# Mutating a nanobody against a CH-like domain

The target is a CH-like domain-containing protein from the obscura group, or possibly one domain of it: MANYFLYPEEQESLNSWLLEWNIELDHRTRNQFRDALPVARLVDRLHTNLVDLSVYKVSTSVAGMQDNWKMFKIRVLKSLKIDLSDMDVEQLALGTSGAIEQLLFCIKYTQHERL

The starting binder is a nanobody: EVQLVESGGGLVQPGGSLRLSCTASGMTSNYFMMGWYRQAPGNQRELAATIFRDSIRIYADSVKGRFTISRDKNTVYLQMNSLKPEDTAVYYCHLDPSVGKDAFKDYWGQGTQVTVSS

The predicted pose of the binder on its target:
């Protein structure tokens, strides 16, 4: 079973970066990130012309959220070189502690490193 | 100081497999990513794969589906399957601090040669 977490210093770095984009990730907002759409909106702001937001449909089911994550993986994360396993997609849609934080940290990393 | 020791390179025929390993030592913290870059003659060093400690992996498009990166604490592995002549390069272990602009600098191993030739 995957063990998702960030060290406190990594979490602080992530939170500071998210605030630059007016995103709060906390206990009030975490559930919204079970779906790919909020992350797709962030990446759309980071990369001109990478994301077509019209392909993502709001979902309230885990299966629908998994479909959005699979779409996001193929259409967007592939361009960022980020590979989500089927387990990662499932854990993101379930809201497993740490999963969204690790993905967002990877996205942050791709903005500042030679990838 | 940080040291990266690679092994596992060699000569292999197209379609063959190799497994690279790299062990890191001398780090002052647990805040780092590990991975592999490669450099063919006349080219710039480019990403092959990198891994966050907890499973999320980043692959270059040219190796995805054929290479698998994995990590056990301070040791990173690259399983290279279905090797092609264009995979011929020096493969460098890479360690990169995961936080702050004033954090640890990029660290590189000495490189291990991978040659795919019939």

The site combines the target's N-terminal stretch, including Y7, E9 and E10, a loop from K81 to L84, and a helix bearing Q102, F105, C106 and Y109. The nanobody's CDR1 loop lies against the N-terminal stretch, CDR2 touches all three parts, and CDR3 reaches both ends of the target chain. Numbering is sequential along each chain and follows no antibody scheme.

All structures and binding outcomes here are predictions, with no experimental measurements behind them.

## 1. S29F+M33F+F104Y

S29F+M33F+F104Y gives a far better predicted binder than the start and becomes the running best. In CDR1, M33 rested on target Y109, whereas F33 reaches both F105 and Y109 of the target. In CDR3, F104 had no stable partner, but Y104 hydrogen-bonds to target K108 and lies against target H112. Position 29 makes no lasting contact either way. Aromatic packing and the new hydroxyl may both help, but their effects cannot be separated.

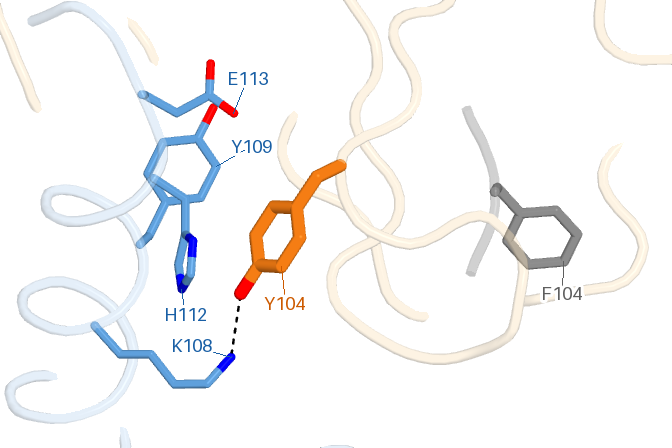
F104Y near target K108, Y109, H112 and E113, with the old binder laid onto the new pose, the old side chain gray, the new orange and target residues blue. Each close-up shows one of several predicted models, with close polar atoms joined by dashes; the discussion ignores those that don't recur across predictions.

## 2. N30S+S55G+S98L

With N30S+S55G+S98L, predicted binding is greatly reduced. In the running best, N30 touches target Y7, while S55 and S98 hydrogen-bond to target Q102 and E10, respectively. Glycine and leucine lack those hydroxyls, but the variant cannot be placed reliably on the target, so the cause remains open.

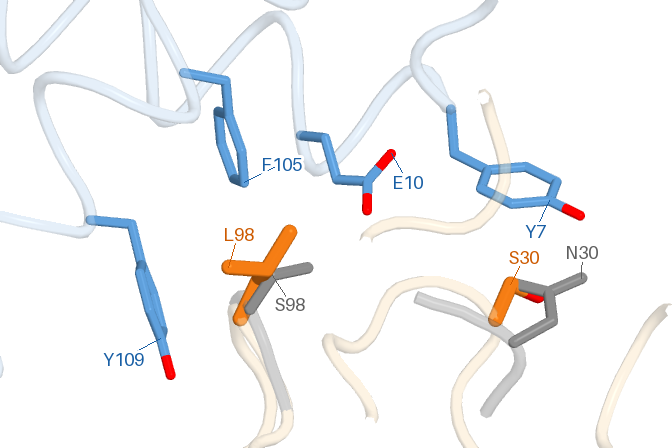
S98L and N30S, laid onto the earlier design's pose, with target Y7, E10, F105 and Y109.

## 3. Y31G

Y31G improves predicted binding and is carried forward. The CDR1 tyrosine lay against target E9 and E10, whereas glycine only grazes target Y7 and E10. Meanwhile, F33 gains contact with target C106 and S98 packs against target E10, although some other contacts disappear. Removing the bulky ring may let neighboring residues settle more favorably.

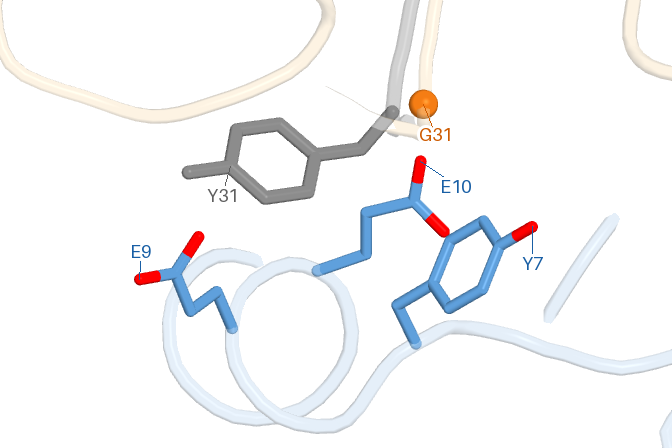
Y31G beside target Y7, E9 and E10.

## 4. R57T

R57T makes a poorer predicted binder. Both residues pair with target D83 through the backbone, but nearby S55 trades its hydrogen bond to target Q102 for one to target D88, and Y104 loses its bond to target K108. The branched threonine may alter how CDR2 sits.

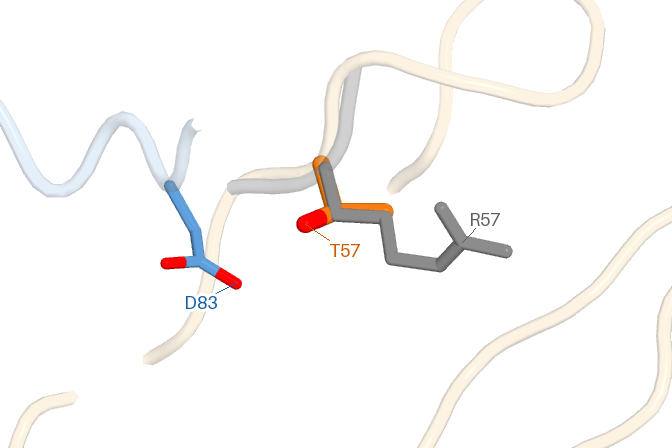
R57T beside target D83.

## 5. K101R

K101R leaves predicted binding essentially unchanged, so lysine stays. Neither side chain at this CDR3 position holds onto the target, and the charge is conserved. Contacts added elsewhere, including a hydrogen bond from N30 to target E9, bring no evident benefit.

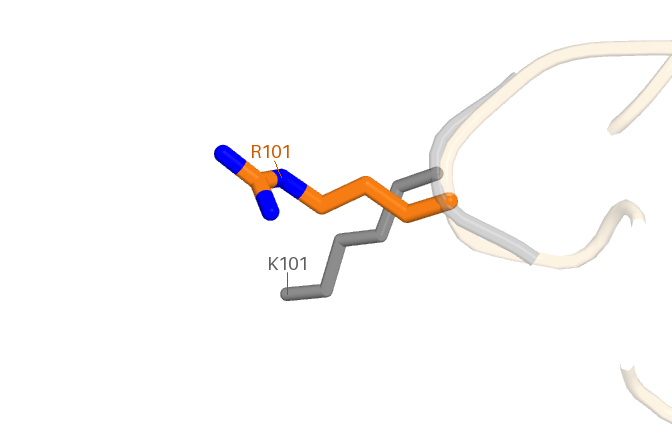
K101R, with no target residue close enough to draw.

## 6. S98L

S98L alone yields a far poorer predicted binder. Serine in this CDR3 position hydrogen-bonds to target E10 and touches target F105. Leucine keeps the latter contact and forms a backbone hydrogen bond to target S13, but leaves the glutamate. Binder D96 also loses its bond to target Y109. A larger, nonpolar side chain probably fits badly beside the acidic group.

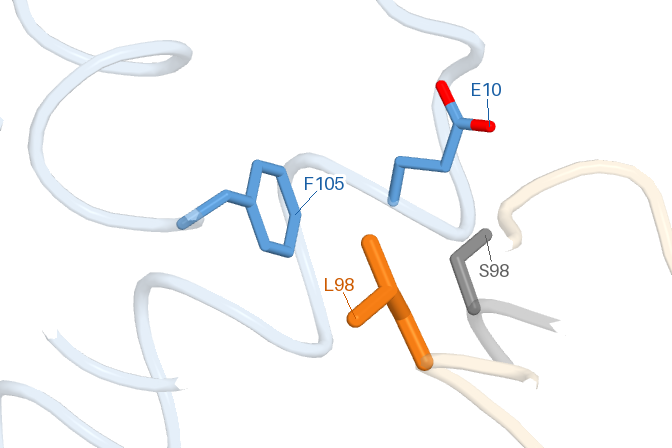
S98L with target E10 and F105.

## 7. F52W+R57A+S98P

Predicted binding is sharply reduced by F52W+R57A+S98P. In CDR2, F52 was nestled among target L6, E10, Q102, F105 and C106, where tryptophan may be too large. Proline removes the S98 hydroxyl and constrains CDR3, while alanine replaces the residue paired with target D83. No dependable model of the complex emerges to distinguish these effects.

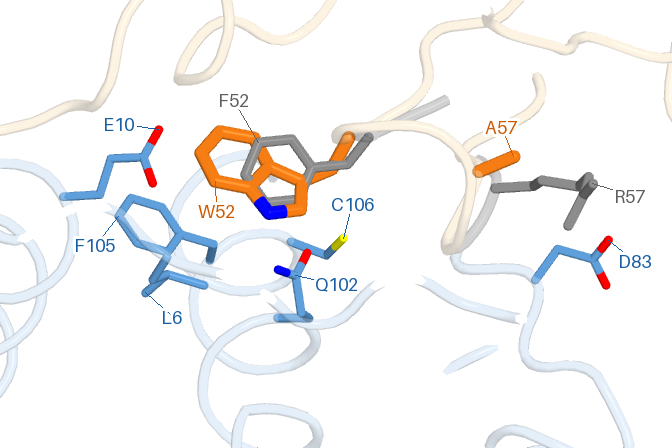
F52W and R57A with target L6, E10, D83, Q102, F105 and C106.

## 8. T28D

The T28D design is a much poorer predicted binder. Neither residue at this CDR1 position steadily touches the target. Elsewhere, N30 gains a hydrogen bond to target Y7 and Y104 leaves target Y109, which hardly explains so large a loss. Added negative charge may be unwelcome in a loop facing target E9 and E10.

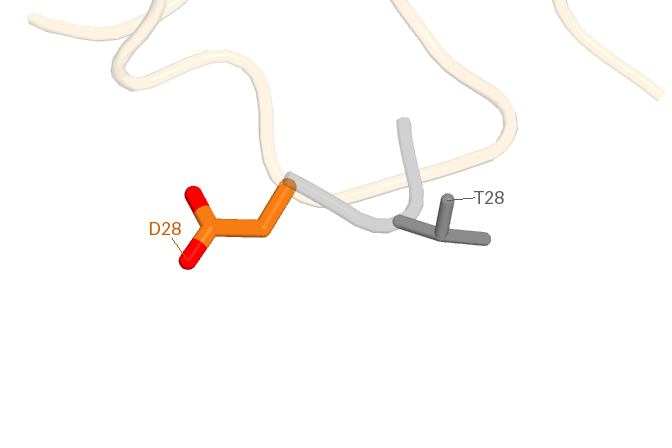
T28D, with the old binder laid onto the new pose and no target residue near enough to draw.

## 9. R53W

R53W greatly reduces predicted binding. Tryptophan preserves this CDR2 residue's packing against target F5 and Y7, but cannot replace the arginine's salt bridge to target E10. The charge pair therefore seems to matter more than extra aromatic surface.

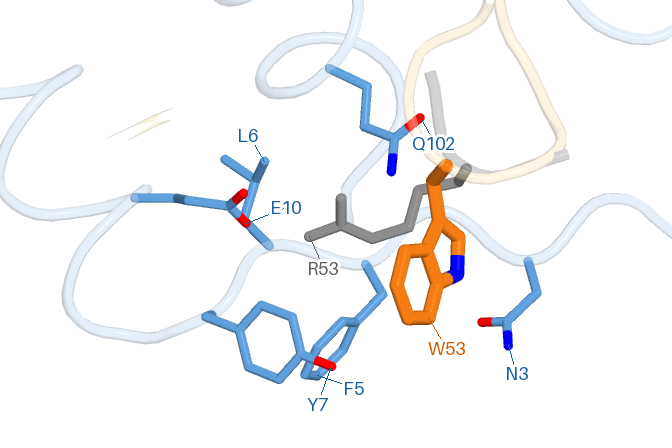
R53W among target N3, F5, L6, Y7, E10 and Q102.

## 10. S55N+S98Y+Y104F

S55N+S98Y+Y104F produces a far poorer predicted binder. N55 still hydrogen-bonds to target Q102, as Y98 does to target E10. F104, however, loses the hydrogen bonds that Y104 makes in the running best to target K108, H112 and R114, and F33 slips off target F105. Either the missing hydroxyl at 104 or the bulk at 98 could be responsible, though no mutation is isolated.

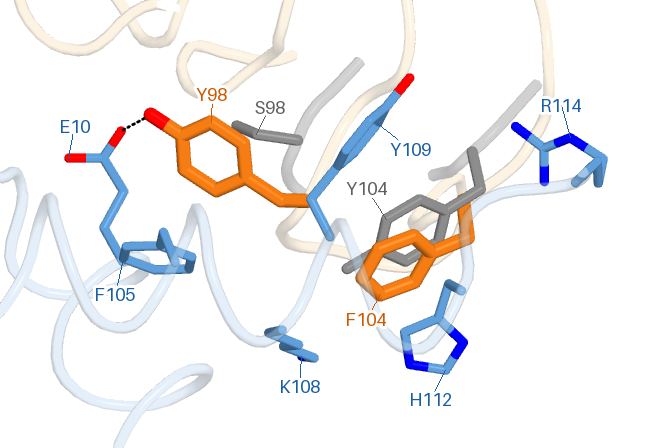
Y104F and S98Y with target E10, F105, K108, Y109, H112 and R114.

## 11. F52M+R57I+I58N

With F52M+R57I+I58N, predicted binding is much reduced. These CDR2 mutations remove the ring against target F105, put a branched residue opposite target D83, and replace the isoleucine touching target K81 and I82 with a polar amide. Lost hydrophobic fit is plausible, but the variant has no trustworthy bound arrangement to inspect.

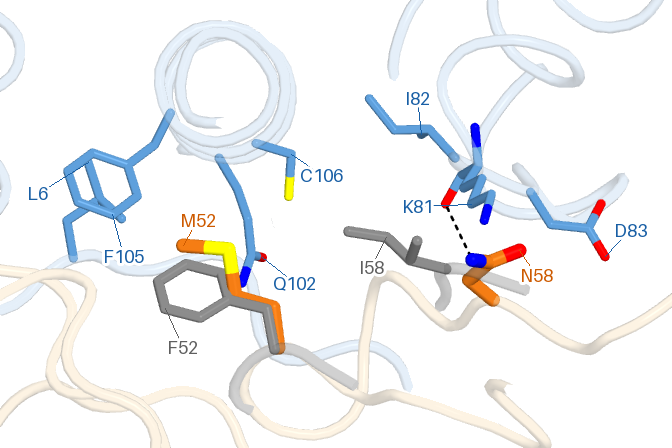
F52M and I58N with target L6, K81, I82, D83, Q102, F105 and C106.

## 12. F32L+Y59I+D96T

F32L+Y59I+D96T is a better predicted binder and becomes the running best. D96 hydrogen-bonded to target Y109; T96 still packs there but bonds to target E113 instead, plausibly relieving repulsion between two acids. Binder Y37 now supplies a hydrogen bond to target Y109, and T50 rests on the same ring. I59 keeps the tyrosine's backbone pairing with target K81 and its contact with target D83. L32 gives up only a marginal contact with target E10. This design alone cannot apportion the gain.

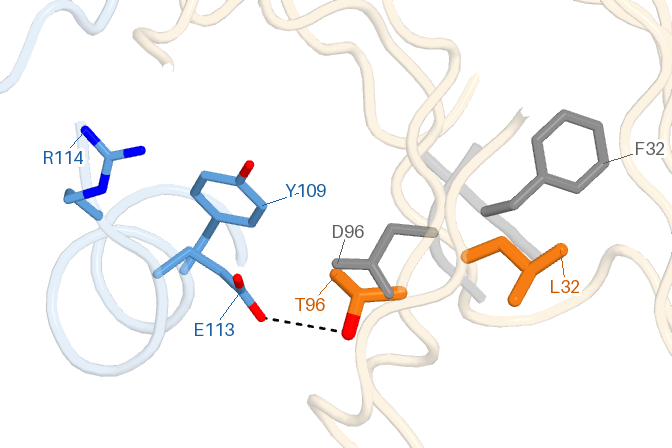
D96T and F32L with target Y109, E113 and R114.

## 13. I59Y

The reversion I59Y greatly reduces predicted binding, showing that isoleucine matters in this background. Direct contacts do not explain why, since both residues meet target K81 and D83 alike. Elsewhere, binder D61 switches its salt bridge from target K78 to target K81, and hydrogen bonds to target E113 and R114 disappear. The larger ring may subtly reseat the binder.

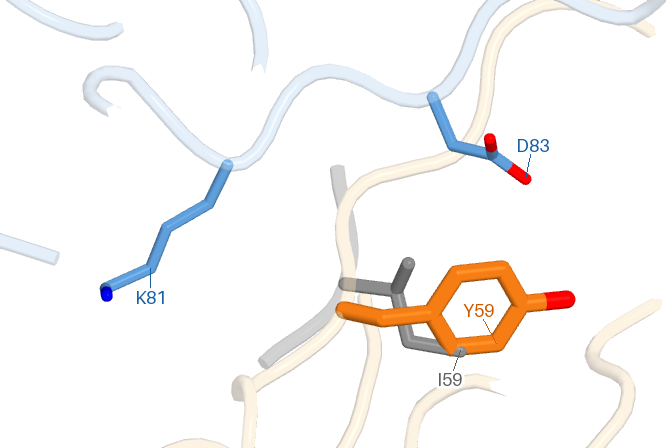
I59Y beside target K81 and D83.

## 14. F52S

F52S gives a poorer predicted binder. Phenylalanine touched target E10, Q102 and F105, whereas serine reaches only the glutamine, to which it hydrogen-bonds. That bond and new contacts from binder L32 and D54 apparently fail to compensate for the space the ring filled.

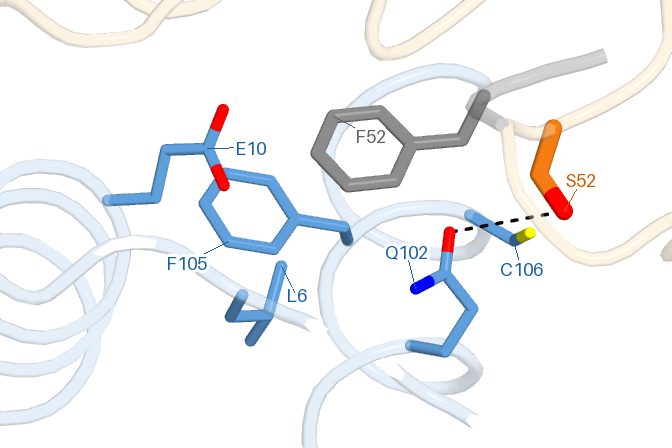
F52S among target L6, E10, Q102, F105 and C106.

## 15. N30S+L32Y+R57T

Predicted binding is reduced by N30S+L32Y+R57T. The shorter S30 only brushes target Y7, against which N30 packed, and Y32, like leucine, finds no steady partner. T57 retains the backbone bond to target D83. R57T was unfavorable alone and may contribute again, alongside the looser CDR1 contact.

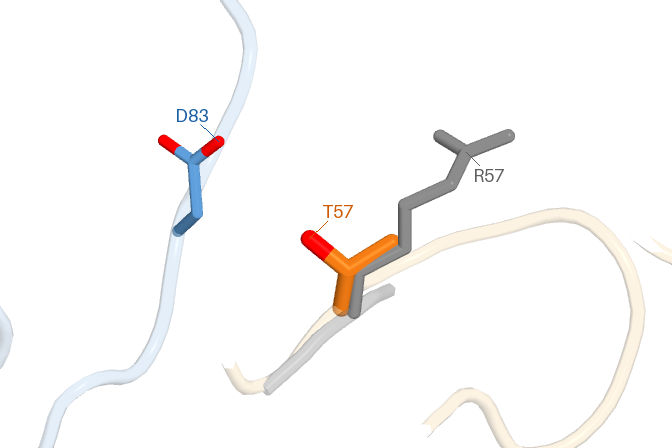
R57T opposite target D83.

## 16. F52V+I56S+H94F

F52V+I56S+H94F makes a far poorer predicted binder. I56 occupied a largely hydrophobic patch formed by target L84, Q102, L103 and C106, while H94 only skimmed target Y109 and E113. Shrinking both F52 and I56 probably strips away central packing, although the variant's placement is too uncertain to confirm this.

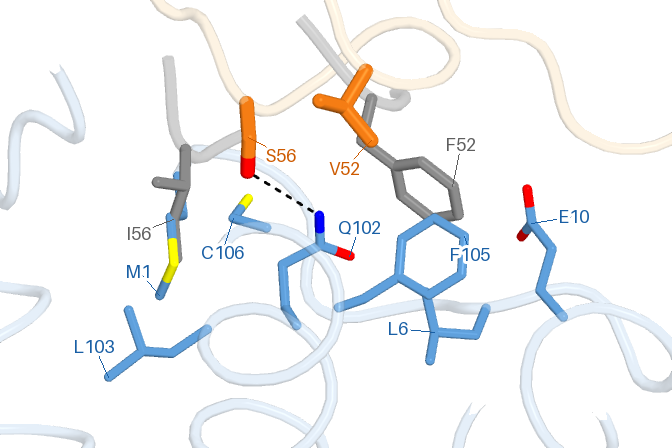
I56S and F52V with target M1, L6, E10, Q102, L103, F105 and C106.

## 17. S55L+R57H+H94W

S55L+R57H+H94W strongly reduces predicted binding. L55 still touches target Y4 but loses the serine's hydrogen bond to target Q102, and H57 keeps the backbone pairing with target D83. W94 now presses on target Y109, while framework Y37 loses its bonds to target Y109 and R114. Crowding by tryptophan and loss of the serine hydroxyl are both possible causes.

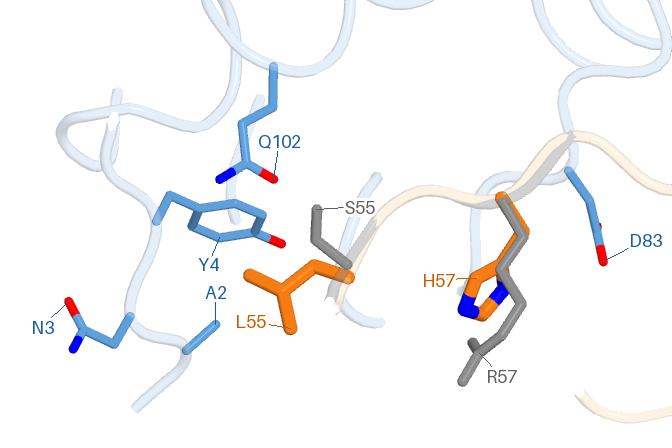
S55L and R57H with target A2, N3, Y4, D83 and Q102.

## 18. I58Y+V99H+Y104H

The I58Y+V99H+Y104H design is a much poorer predicted binder. I58 touched target K81, C106 and Y109, whereas Y58 leaves the helix and meets target K81 and D83. H99 gains a hydrogen bond to target E10 but loses valine's contact with target S13, and H104 exchanges target K108 for target Y109. The whole binder shifts, suggesting that the new side chains do not fit the previous arrangement together.

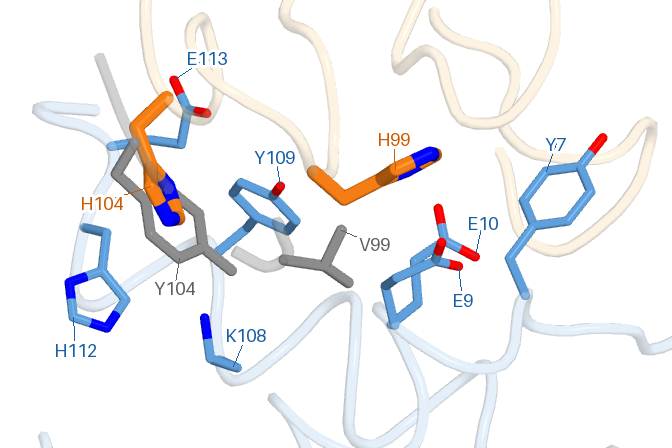
Y104H and V99H with target Y7, E9, E10, K108, Y109, H112 and E113.

## What the target wants

The overall best is design 12, which carries S29F+Y31G+F32L+M33F+Y59I+D96T+F104Y. It is a far better predicted binder than the start, with a confidently modelled interface.

Its sequence is: EVQLVESGGGLVQPGGSLRLSCTASGMTFNGLFMGWYRQAPGNQRELAATIFRDSIRIIADSVKGRFTISRDKNTVYLQMNSLKPEDTAVYYCHLTPSVGKDAYKDYWGQGTQVTVSS

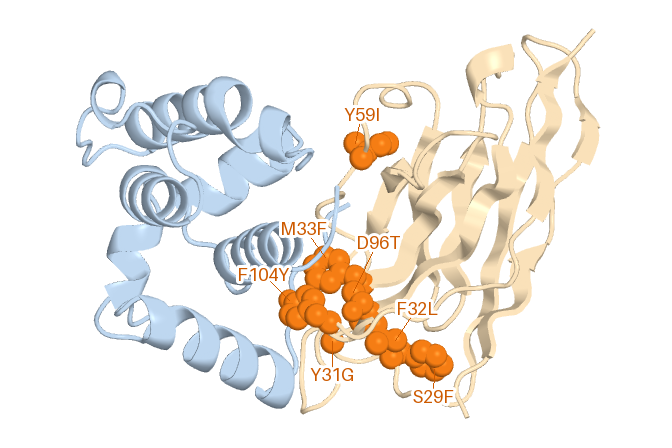
The final complex, with the target pale blue, the binder pale orange and side chains that differ from the start shown as orange spheres.

The predictions favor a hydrophobic center, with binder F33, F52, I56 and I58 covering the target helix from Q102 to Y109. Beside it, binder positions 57 and 59 pair with the backbone of target D83 and K81. Their side chains still matter: arginine is preferred to threonine at 57, and isoleucine to tyrosine at 59.

Around target E10, the predictions favor a positive charge at binder 53 and small residues nearby, namely glycine at 31 and serine at 98. Polar, uncharged groups complete the interface: S55 against target Q102, Y37 against target Y109, T96 against target E113, and Y104 against target K108 and H112. Support for these four is less direct, because none is mutated alone.

Changes to avoid in the binder include an acid at 28, loss of the ring at 52, loss of the charge at 53 and added bulk at 98. A new contact is not enough reason to keep a mutation, since many poorer predicted binders gain one while disturbing others.